The binder covers a patch of loops, with neighbouring helices and strands, on a dihydrofolate reductase family protein from Micrococcales. The binder is an antibody Fv. Nothing here was tested at the bench: all structures and binding effects are computed.

Target: MAALVYVNNMSLDGFIEDPSGAPDFFPVDEEVFASHTELLEGASTFLYGRRLYEAMAVWETDPALAAQSAPMARFAAAWQAADKIVCSRTLTTVPTVRTRIEPCFDPAAVRELKAMADGPIIIGGADLAAQALDAGLVDECLLYIVPVH

Starting design: VH: EVQLQESGPSLVKPSQTLSLTCSVTGDSVASGHWSWIRKFPGNKLEYMGYISSSGSTKYHPSLKSRISITRDTSKNQYYLQLNSVTTEDTATYYCASSGGDVWGAGTTVTVSS VL: DIVLTQSPATLSVTPGDSVSLSCRASQSVYDDLHWYQQKSHESPRLLIKYATRLMSGIPSRFSGSGSGTDFTLSINSVETEDFGMYFCQQDDGFPLTFGGGTKLEIK

The predicted pose of the binder on its target:
Amino acid sequence: MAALVYVNNMSLDGFIEDPSGAPDFFPVDEEVFASHTELLEGASTFLYGRRLYEAMAVWETDPALAAQSAPMARFAAAWQAADKIVCSRTLTTVPTVRTRIEPCFDPAAVRELKAMADGPIIIGGADLAAQALDAGLVDECLLYIVPVH
Amino acid sequence: EVQLQESGPSLVKPSQTLSLTCSVTGDSVASGHWSWIRKFPGNKLEYMGYISSSGSTKYHPSLKSRISITRDTSKNQYYLQLNSVTTEDTATYYCASSGGDVWGAGTTVTVSS
Amino acid sequence: DIVLTQSPATLSVTPGDSVSLSCRASQSVYDDLHWYQQKSHESPRLLIKYATRLMSGIPSRFSGSGSGTDFTLSINSVETEDFGMYFCQQDDGFPLTFGGGTKLEIK
Repeated sequence: MAALVYVNNMSLDGFIEDPSGAPDFFPVDEEVFASHTELLEGASTFLYGRRLYEAMAVWETDPALAAQSAPMARFAAAWQAADKIVCSRTLTTVPTVRTRIEPCFDPAAVRELKAMADGPIIIGGADLAAQALDAGLVDECLLYIVPVH
Repeated sequence: EVQLQESGPSLVKPSQTLSLTCSVTGDSVASGHWSWIRKFPGNKLEYMGYISSSGSTKYHPSLKSRISITRDTSKNQYYLQLNSVTTEDTATYYCASSGGDVWGAGTTVTVSS
Repeated sequence: DIVLTQSPATLSVTPGDSVSLSCRASQSVYDDLHWYQQKSHESPRLLIKYATRLMSGIPSRFSGSGSGTDFTLSINSVETEDFGMYFCQQDDGFPLTFGGGTKLEIK
């Protein structure tokens, strides 16, 4: 049974929300960025809310982002390789491959996914993670804290 | 082109069950996510609940004890059942895709003796 | 429940005027705020999704702005077909909720 891993999306949100001016922790936090990349490379599926999905989709939809450096190209490749499930009642189309939309978090469907997956499932977004926690489905929490100052 | 059409009674007596049908054309009810919304006199809209492509449902908490949303994939229809109606359930009832892109024309239901 | 408060309740204008309709949420809904138009005897029509994203087929005189708790629907140079009701709707929290509406009417 695959692990369901909650990754604190604050670090990822901050990094992704400004891709043109990449968050300043990127140059300082090379080890953190590499750790994220390794986590994504090991994952079978990403489980996202709409906002985090759209923030991350630039890793597929903006080739110039990946072209900025080898570490960014590696991250983009890792992100693109996994299956994505986007939980949204109102999103109707997605611009990325290997991506499907579900209207809600469904604990039974996630238990089935955990039973069948060939690697860890990464869940992002505080609301989605809270639902997974309430259902007893989260196996690990990975907290990435960007130092202030 | 996806189209939705409500059907059912226009008059229901208090304490009875309101049953409405939404007929879907241009898409499979099994592959979509479908909602019921109602509009009260005075232009107040209420989201009642939905049924997902997997058949999972979620209902407005105030209605949870008396609402049921179901579907029949062979007829390409989904349904609203609202038990124990009162005059406060008088409204125009709409079926809609969950994204809000497509709405039925609405059917007005009056609850009165 | 997340309460959406729309103002004004009624807005009387002459065709050609530019107007702004307000929607205020009781807590942050981020950008999960959508705008609908409903004309008399018609079903609601989705105009704007996610606060700012104009739906295909909606005239460019419509635009949306805001995030968090304060949102605005703007109509630049109102046309006669624009009169009717306007509702905001949030999809951040369940139950999904609508505002009370703004009636746009001819002066």

Numbering is sequential along each chain. Binder residues are marked VH or VL, and unmarked residues belong to the target. The starting design is the first lead, and substitutions carry forward only when a variant becomes the current lead.

## Round 1

Problem: Do VH S52D, VL D32T and VL L96R leave predicted binding unchanged?

Solution: No, it falls sharply, and the variant cannot be placed reliably. In the current lead, VH Ser52 touches Pro103, VL Asp32 forms salt bridges with Arg50 and Arg51, and VL Leu96 rests against Arg89. Removing an acid and adding a base plausibly suits these arginines poorly.

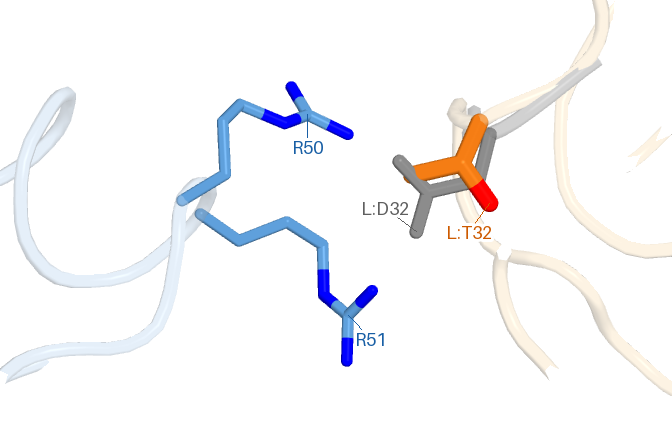
VL D32T by Arg50 and Arg51, overlaid on the earlier pose, with old side chain gray, new orange and target residues blue. Only one of the repeated predictions is pictured each time, with dashes for its possible hydrogen bonds; only those that persist from model to model count as bonds in the text.

## Round 2

Problem: Summarise the predicted consequence of VH H33F, VH S56K and VL K49Y.

Solution: Reduced binding, with an uncertain pose. The original residues respectively touch Pro103, hydrogen-bond to Asp106 and hydrogen-bond to the Thr90 backbone. No single substitution can be blamed.

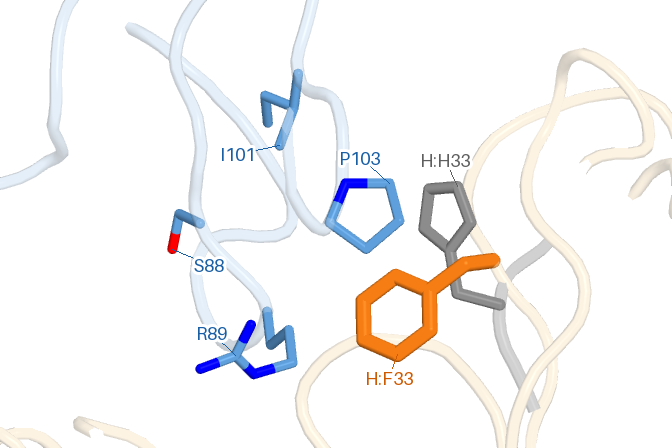
VH H33F near Arg89 and Pro103.

## Round 3

Problem: With VL H34Y, would the modelled binder hold more firmly?

Solution: No, about as firmly. Tyrosine keeps this CDR-L1 position against Thr90 and adds a hydrogen bond, and VL Tyr50 gains one to the Thr90 backbone. However, VL Asp91 loses its bond to Thr90, perhaps offsetting the gains.

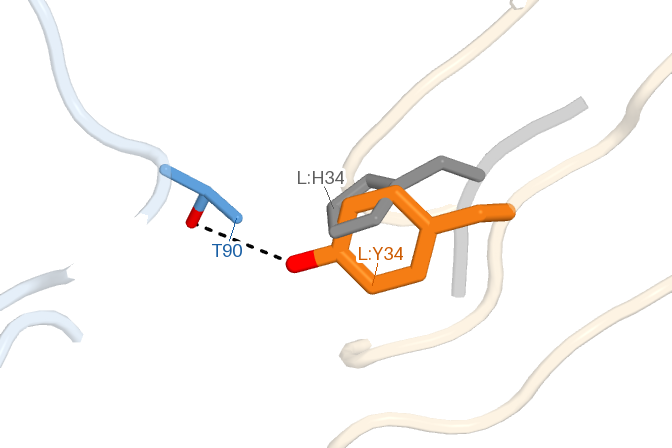
VL H34Y beside Thr90.

## Round 4

Problem: Are VH Y50D, VH S53T and VL D91P bad news for predicted binding?

Solution: No, they are roughly neutral. VL Pro91 gives up the salt bridge to Arg89, while VH Asp50 forms one, replacing tyrosine's contacts with Arg89 and Cys104. VH Thr53 only grazes the target. One acid may be standing in for the other.

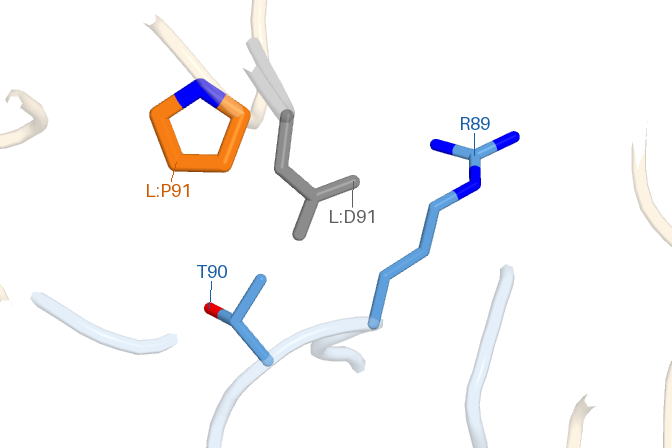
VL D91P beside Arg89 and Thr90.

## Round 5

Problem: Does VL Y30F give the target a stronger predicted partner?

Solution: No, an equivalent one. Either ring lies against Arg51, suggesting that this CDR-L1 hydroxyl is dispensable.

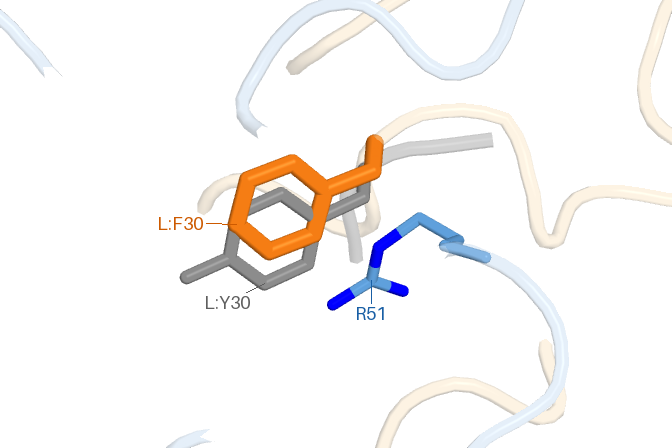
VL Y30F beside Arg51.

## Round 6

Problem: What is the expected effect of VL Y30R and VL D32V?

Solution: Much weaker binding, without a dependable pose. The ring against Arg51 becomes a positive side chain, and the acid bridging Arg50 and Arg51 disappears. Both changes probably worsen the charge match.

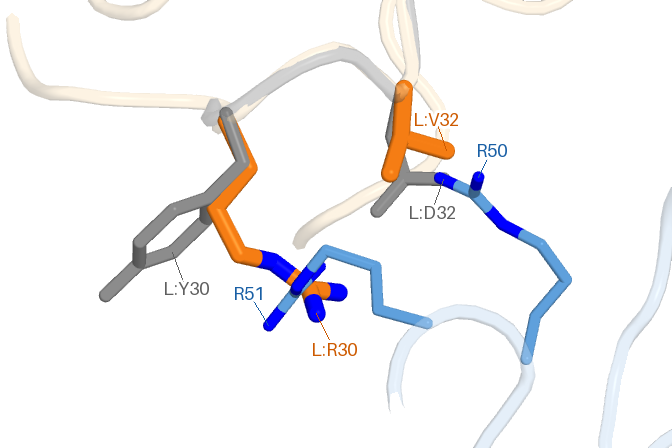
VL Y30R and VL D32V by Arg50 and Arg51, overlaid on the earlier pose.

## Round 7

Problem: Do VH S54T, VH S98F and VH G99N leave predicted binding unchanged?

Solution: No, it rises, and this variant becomes the current lead. In CDR-H3, VH Ser98 scarcely reaches the target, whereas VH Phe98 nestles against Arg89, Pro103 and Cys104 and hydrogen-bonds to Arg89 through its backbone. VH Asn99 keeps a backbone bond to Arg89 and touches Thr90. VH Thr54 turns a glancing contact with Asp106 into a hydrogen bond.

The pose shifts: VL Gln89 gains a bond to Arg89, while VH Tyr50 leaves Arg89 and VL Asp91 leaves Thr90. Fuller packing may explain the gain, though the credit cannot be divided.

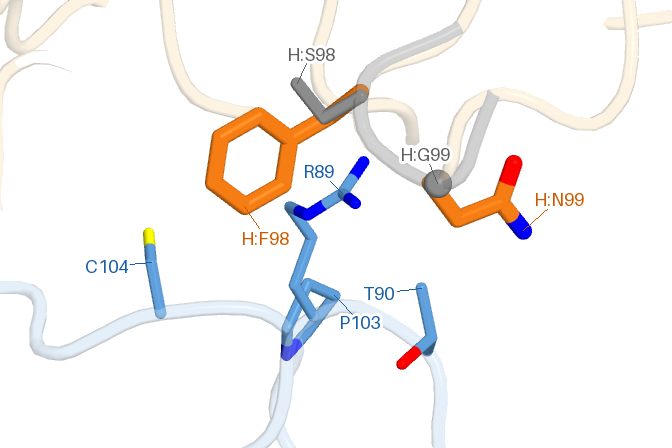
VH S98F and VH G99N among Arg89, Thr90, Pro103 and Cys104, with the old binder overlaid on the new pose.

## Round 8

Problem: Summarise the predicted consequence of VH S52E and VL D92T.

Solution: Greatly reduced binding, with no trustworthy placement. VH Ser52 skims Cys104 and Asp106, where glutamate could bring crowding and repulsion. Threonine cannot keep the salt bridge from VL Asp92 to Arg51.

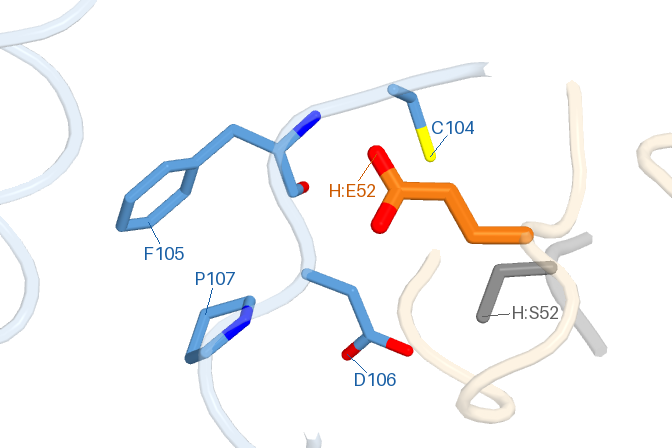
VH S52E near Cys104 and Asp106, overlaid on the earlier pose.

## Round 9

Problem: With VL Y30R alone, would the modelled binder hold more firmly?

Solution: No, less firmly. Arginine touches Arg51 as tyrosine does, but brings like charges together. Repulsion is the likely cost, since uncharged phenylalanine is tolerated here.

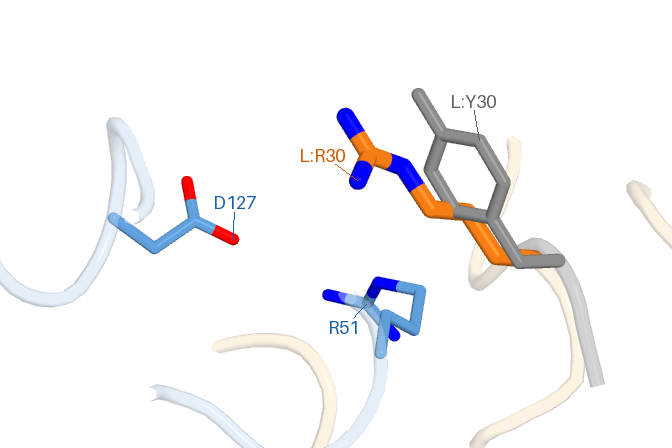
VL Y30R near Arg51 and Asp127.

## Round 10

Problem: Are VH S52A and VL D31Y bad news for predicted binding?

Solution: Yes, it suffers badly, and the pose is unresolved. Alanine removes a hydroxyl near Asp106, and tyrosine removes the charge that pairs VL Asp31 with Arg50. Either loss could matter.

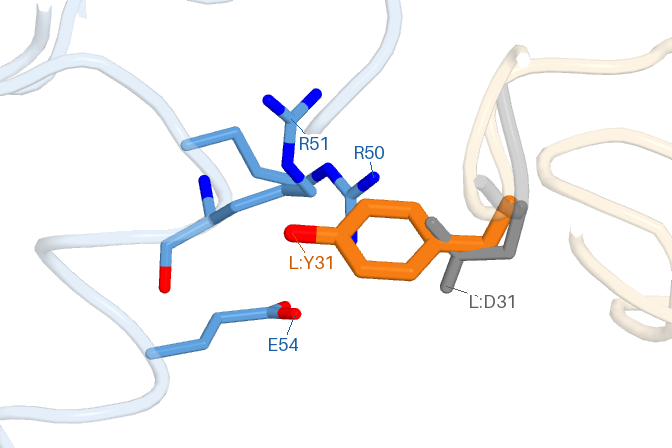
VL D31Y near Arg50, Arg51 and Glu54, overlaid on the earlier pose.

## Round 11

Problem: Does VH F98Q give the target a stronger predicted partner?

Solution: No, a weaker one. The backbone bond to Arg89 survives, but the packing against Arg89, Pro103 and Cys104 is lost. This lone substitution suggests that the broad, nonpolar ring itself contributes.

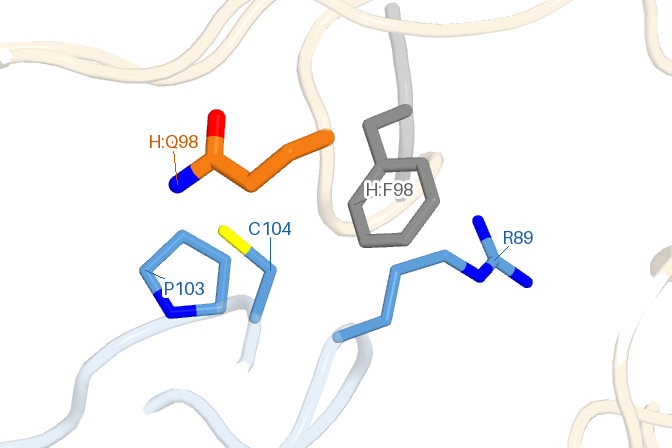
VH F98Q among Arg89, Pro103 and Cys104.

## Round 12

Problem: What is the expected effect of VL Y30I and VL D32S?

Solution: Greatly diminished binding, with the pose in doubt. The ring on Arg51 goes, as do the salt bridges to Arg50 and Arg51. Threonine, valine and serine at VL position 32 all accompany steep losses, implicating the missing charge, although none is tried alone.

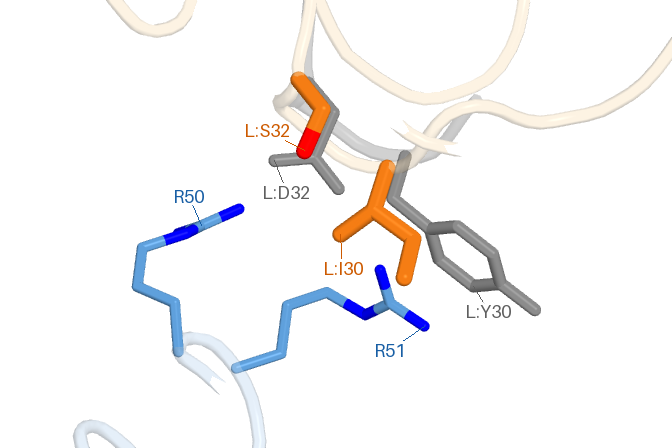
VL D32S and VL Y30I by Arg50 and Arg51, overlaid on the earlier pose.

## Round 13

Problem: Do VH H33Y, VH T54S and VH F98Q leave predicted binding unchanged?

Solution: No, it drops steeply, and no reliable pose emerges. The drop exceeds that of VH F98Q alone, so disturbing VH His33 against Pro103, VH Thr54 against Asp106, or both probably adds to the cost.

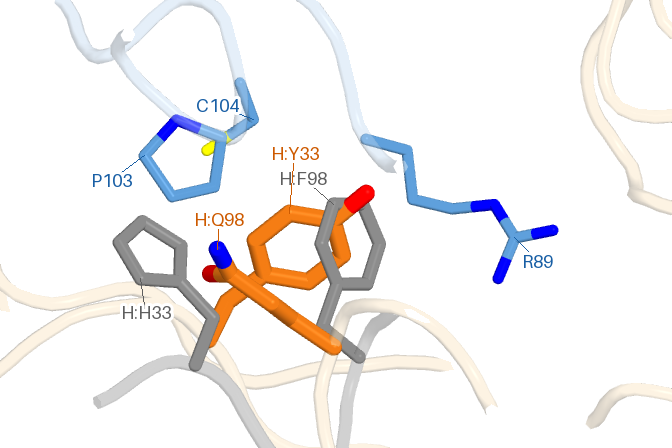
VH F98Q and VH H33Y near Arg89, Pro103 and Cys104, overlaid on the earlier pose.

## Round 14

Problem: Summarise the predicted consequence of VH S53R and VL Y50F.

Solution: Enhanced binding, making this the current lead. In CDR-H2, VH Ser53 has no lasting contact, but the longer, positive arginine forms a salt bridge with Glu102. VL Phe50 stays against Arg50, Thr90 and Leu91 while giving up tyrosine's hydrogen bonds to Ser88, Thr90 and the Leu91 backbone. The new salt bridge is a plausible cause, but neither substitution is isolated.

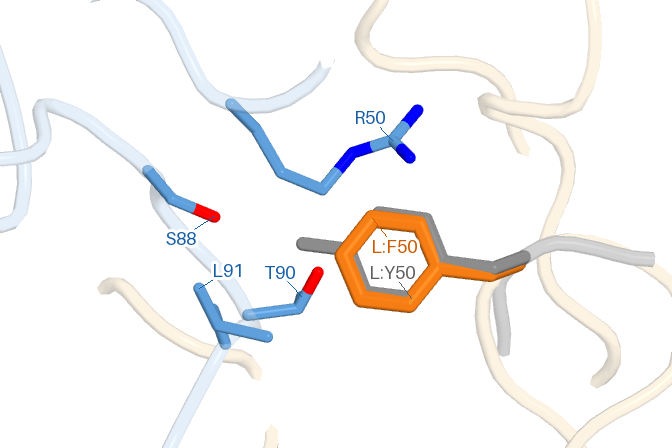
VL Y50F among Arg50, Ser88, Thr90 and Leu91.

## Round 15

Problem: With VL K49H, would the modelled binder hold more firmly?

Solution: Yes, and the variant becomes the current lead. This framework lysine hydrogen-bonds to Thr92 and the Thr90 backbone. Histidine touches and bonds to Thr90 only, and VL Phe50 loses its Thr90 contact. These contacts do not readily explain the gain.

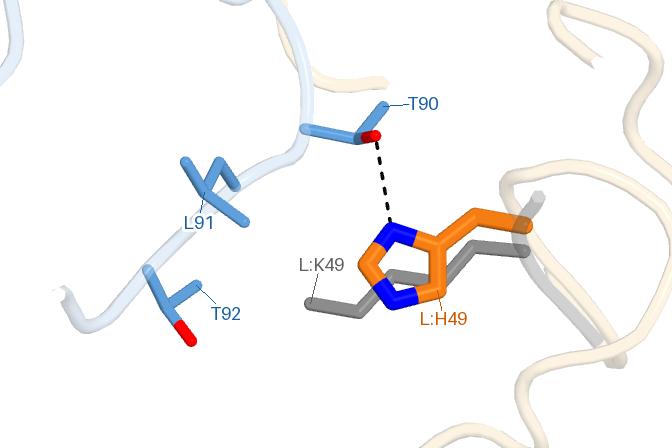
VL K49H near Thr90, Leu91 and Thr92.

## Round 16

Problem: Is VH Y50L bad news for predicted binding?

Solution: Yes, it suffers. Tyrosine reaches Cys104, while leucine makes no consistent contact. Unlike aspartate in round 4, it offers no salt bridge in exchange, which may explain the loss.

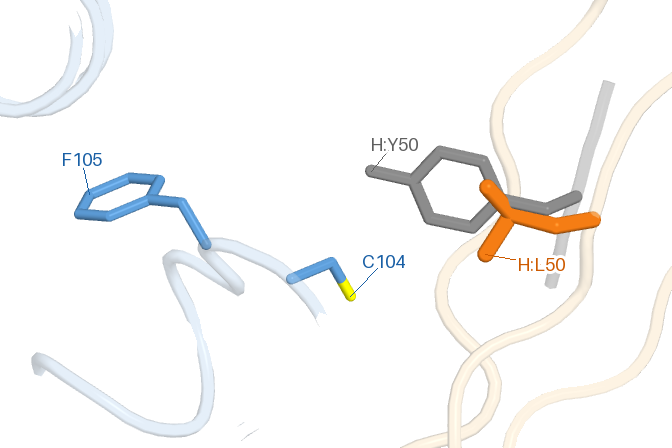
VH Y50L near Cys104 and Phe105.

## What the target wants

The best design is the round 15 variant, carrying VH S53R, S54T, S98F and G99N with VL K49H and Y50F. It has a confidently modelled interface and is predicted to bind far better than the starting design.

Final design: VH: EVQLQESGPSLVKPSQTLSLTCSVTGDSVASGHWSWIRKFPGNKLEYMGYISRTGSTKYHPSLKSRISITRDTSKNQYYLQLNSVTTEDTATYYCASFNGDVWGAGTTVTVSS VL: DIVLTQSPATLSVTPGDSVSLSCRASQSVYDDLHWYQQKSHESPRLLIHFATRLMSGIPSRFSGSGSGTDFTLSINSVETEDFGMYFCQQDDGFPLTFGGGTKLEIK

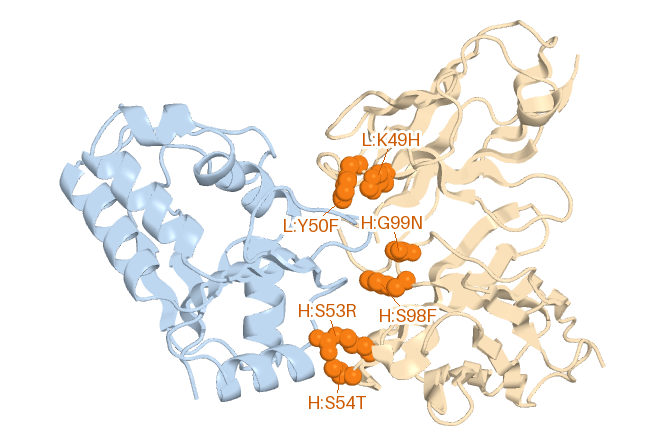
The whole final complex, with target pale blue, binder pale orange and changed side chains as orange spheres.

The predictions favor acids facing the target's arginines: VL Asp31 and Asp32 for Arg50 and Arg51, and VL Asp91 for Arg89. They favor aromatic rings at VH 98 against Arg89, Pro103 and Cys104, at VH 50 against Cys104, and at VL 30 against Arg51. Histidine is preferred at VL 49, beside Thr90. With less certainty, they support VH Arg53 opposite Glu102 and small hydroxyl side chains at VH 52, 54 and 56 around Asp106.

They argue against positive charge at VL 30, glutamine at VH 98 and leucine at VH 50. Stripping the CDR-L1 acids or replacing VH Ser52 or VH His33 also looks risky, though that evidence comes only from combined substitutions.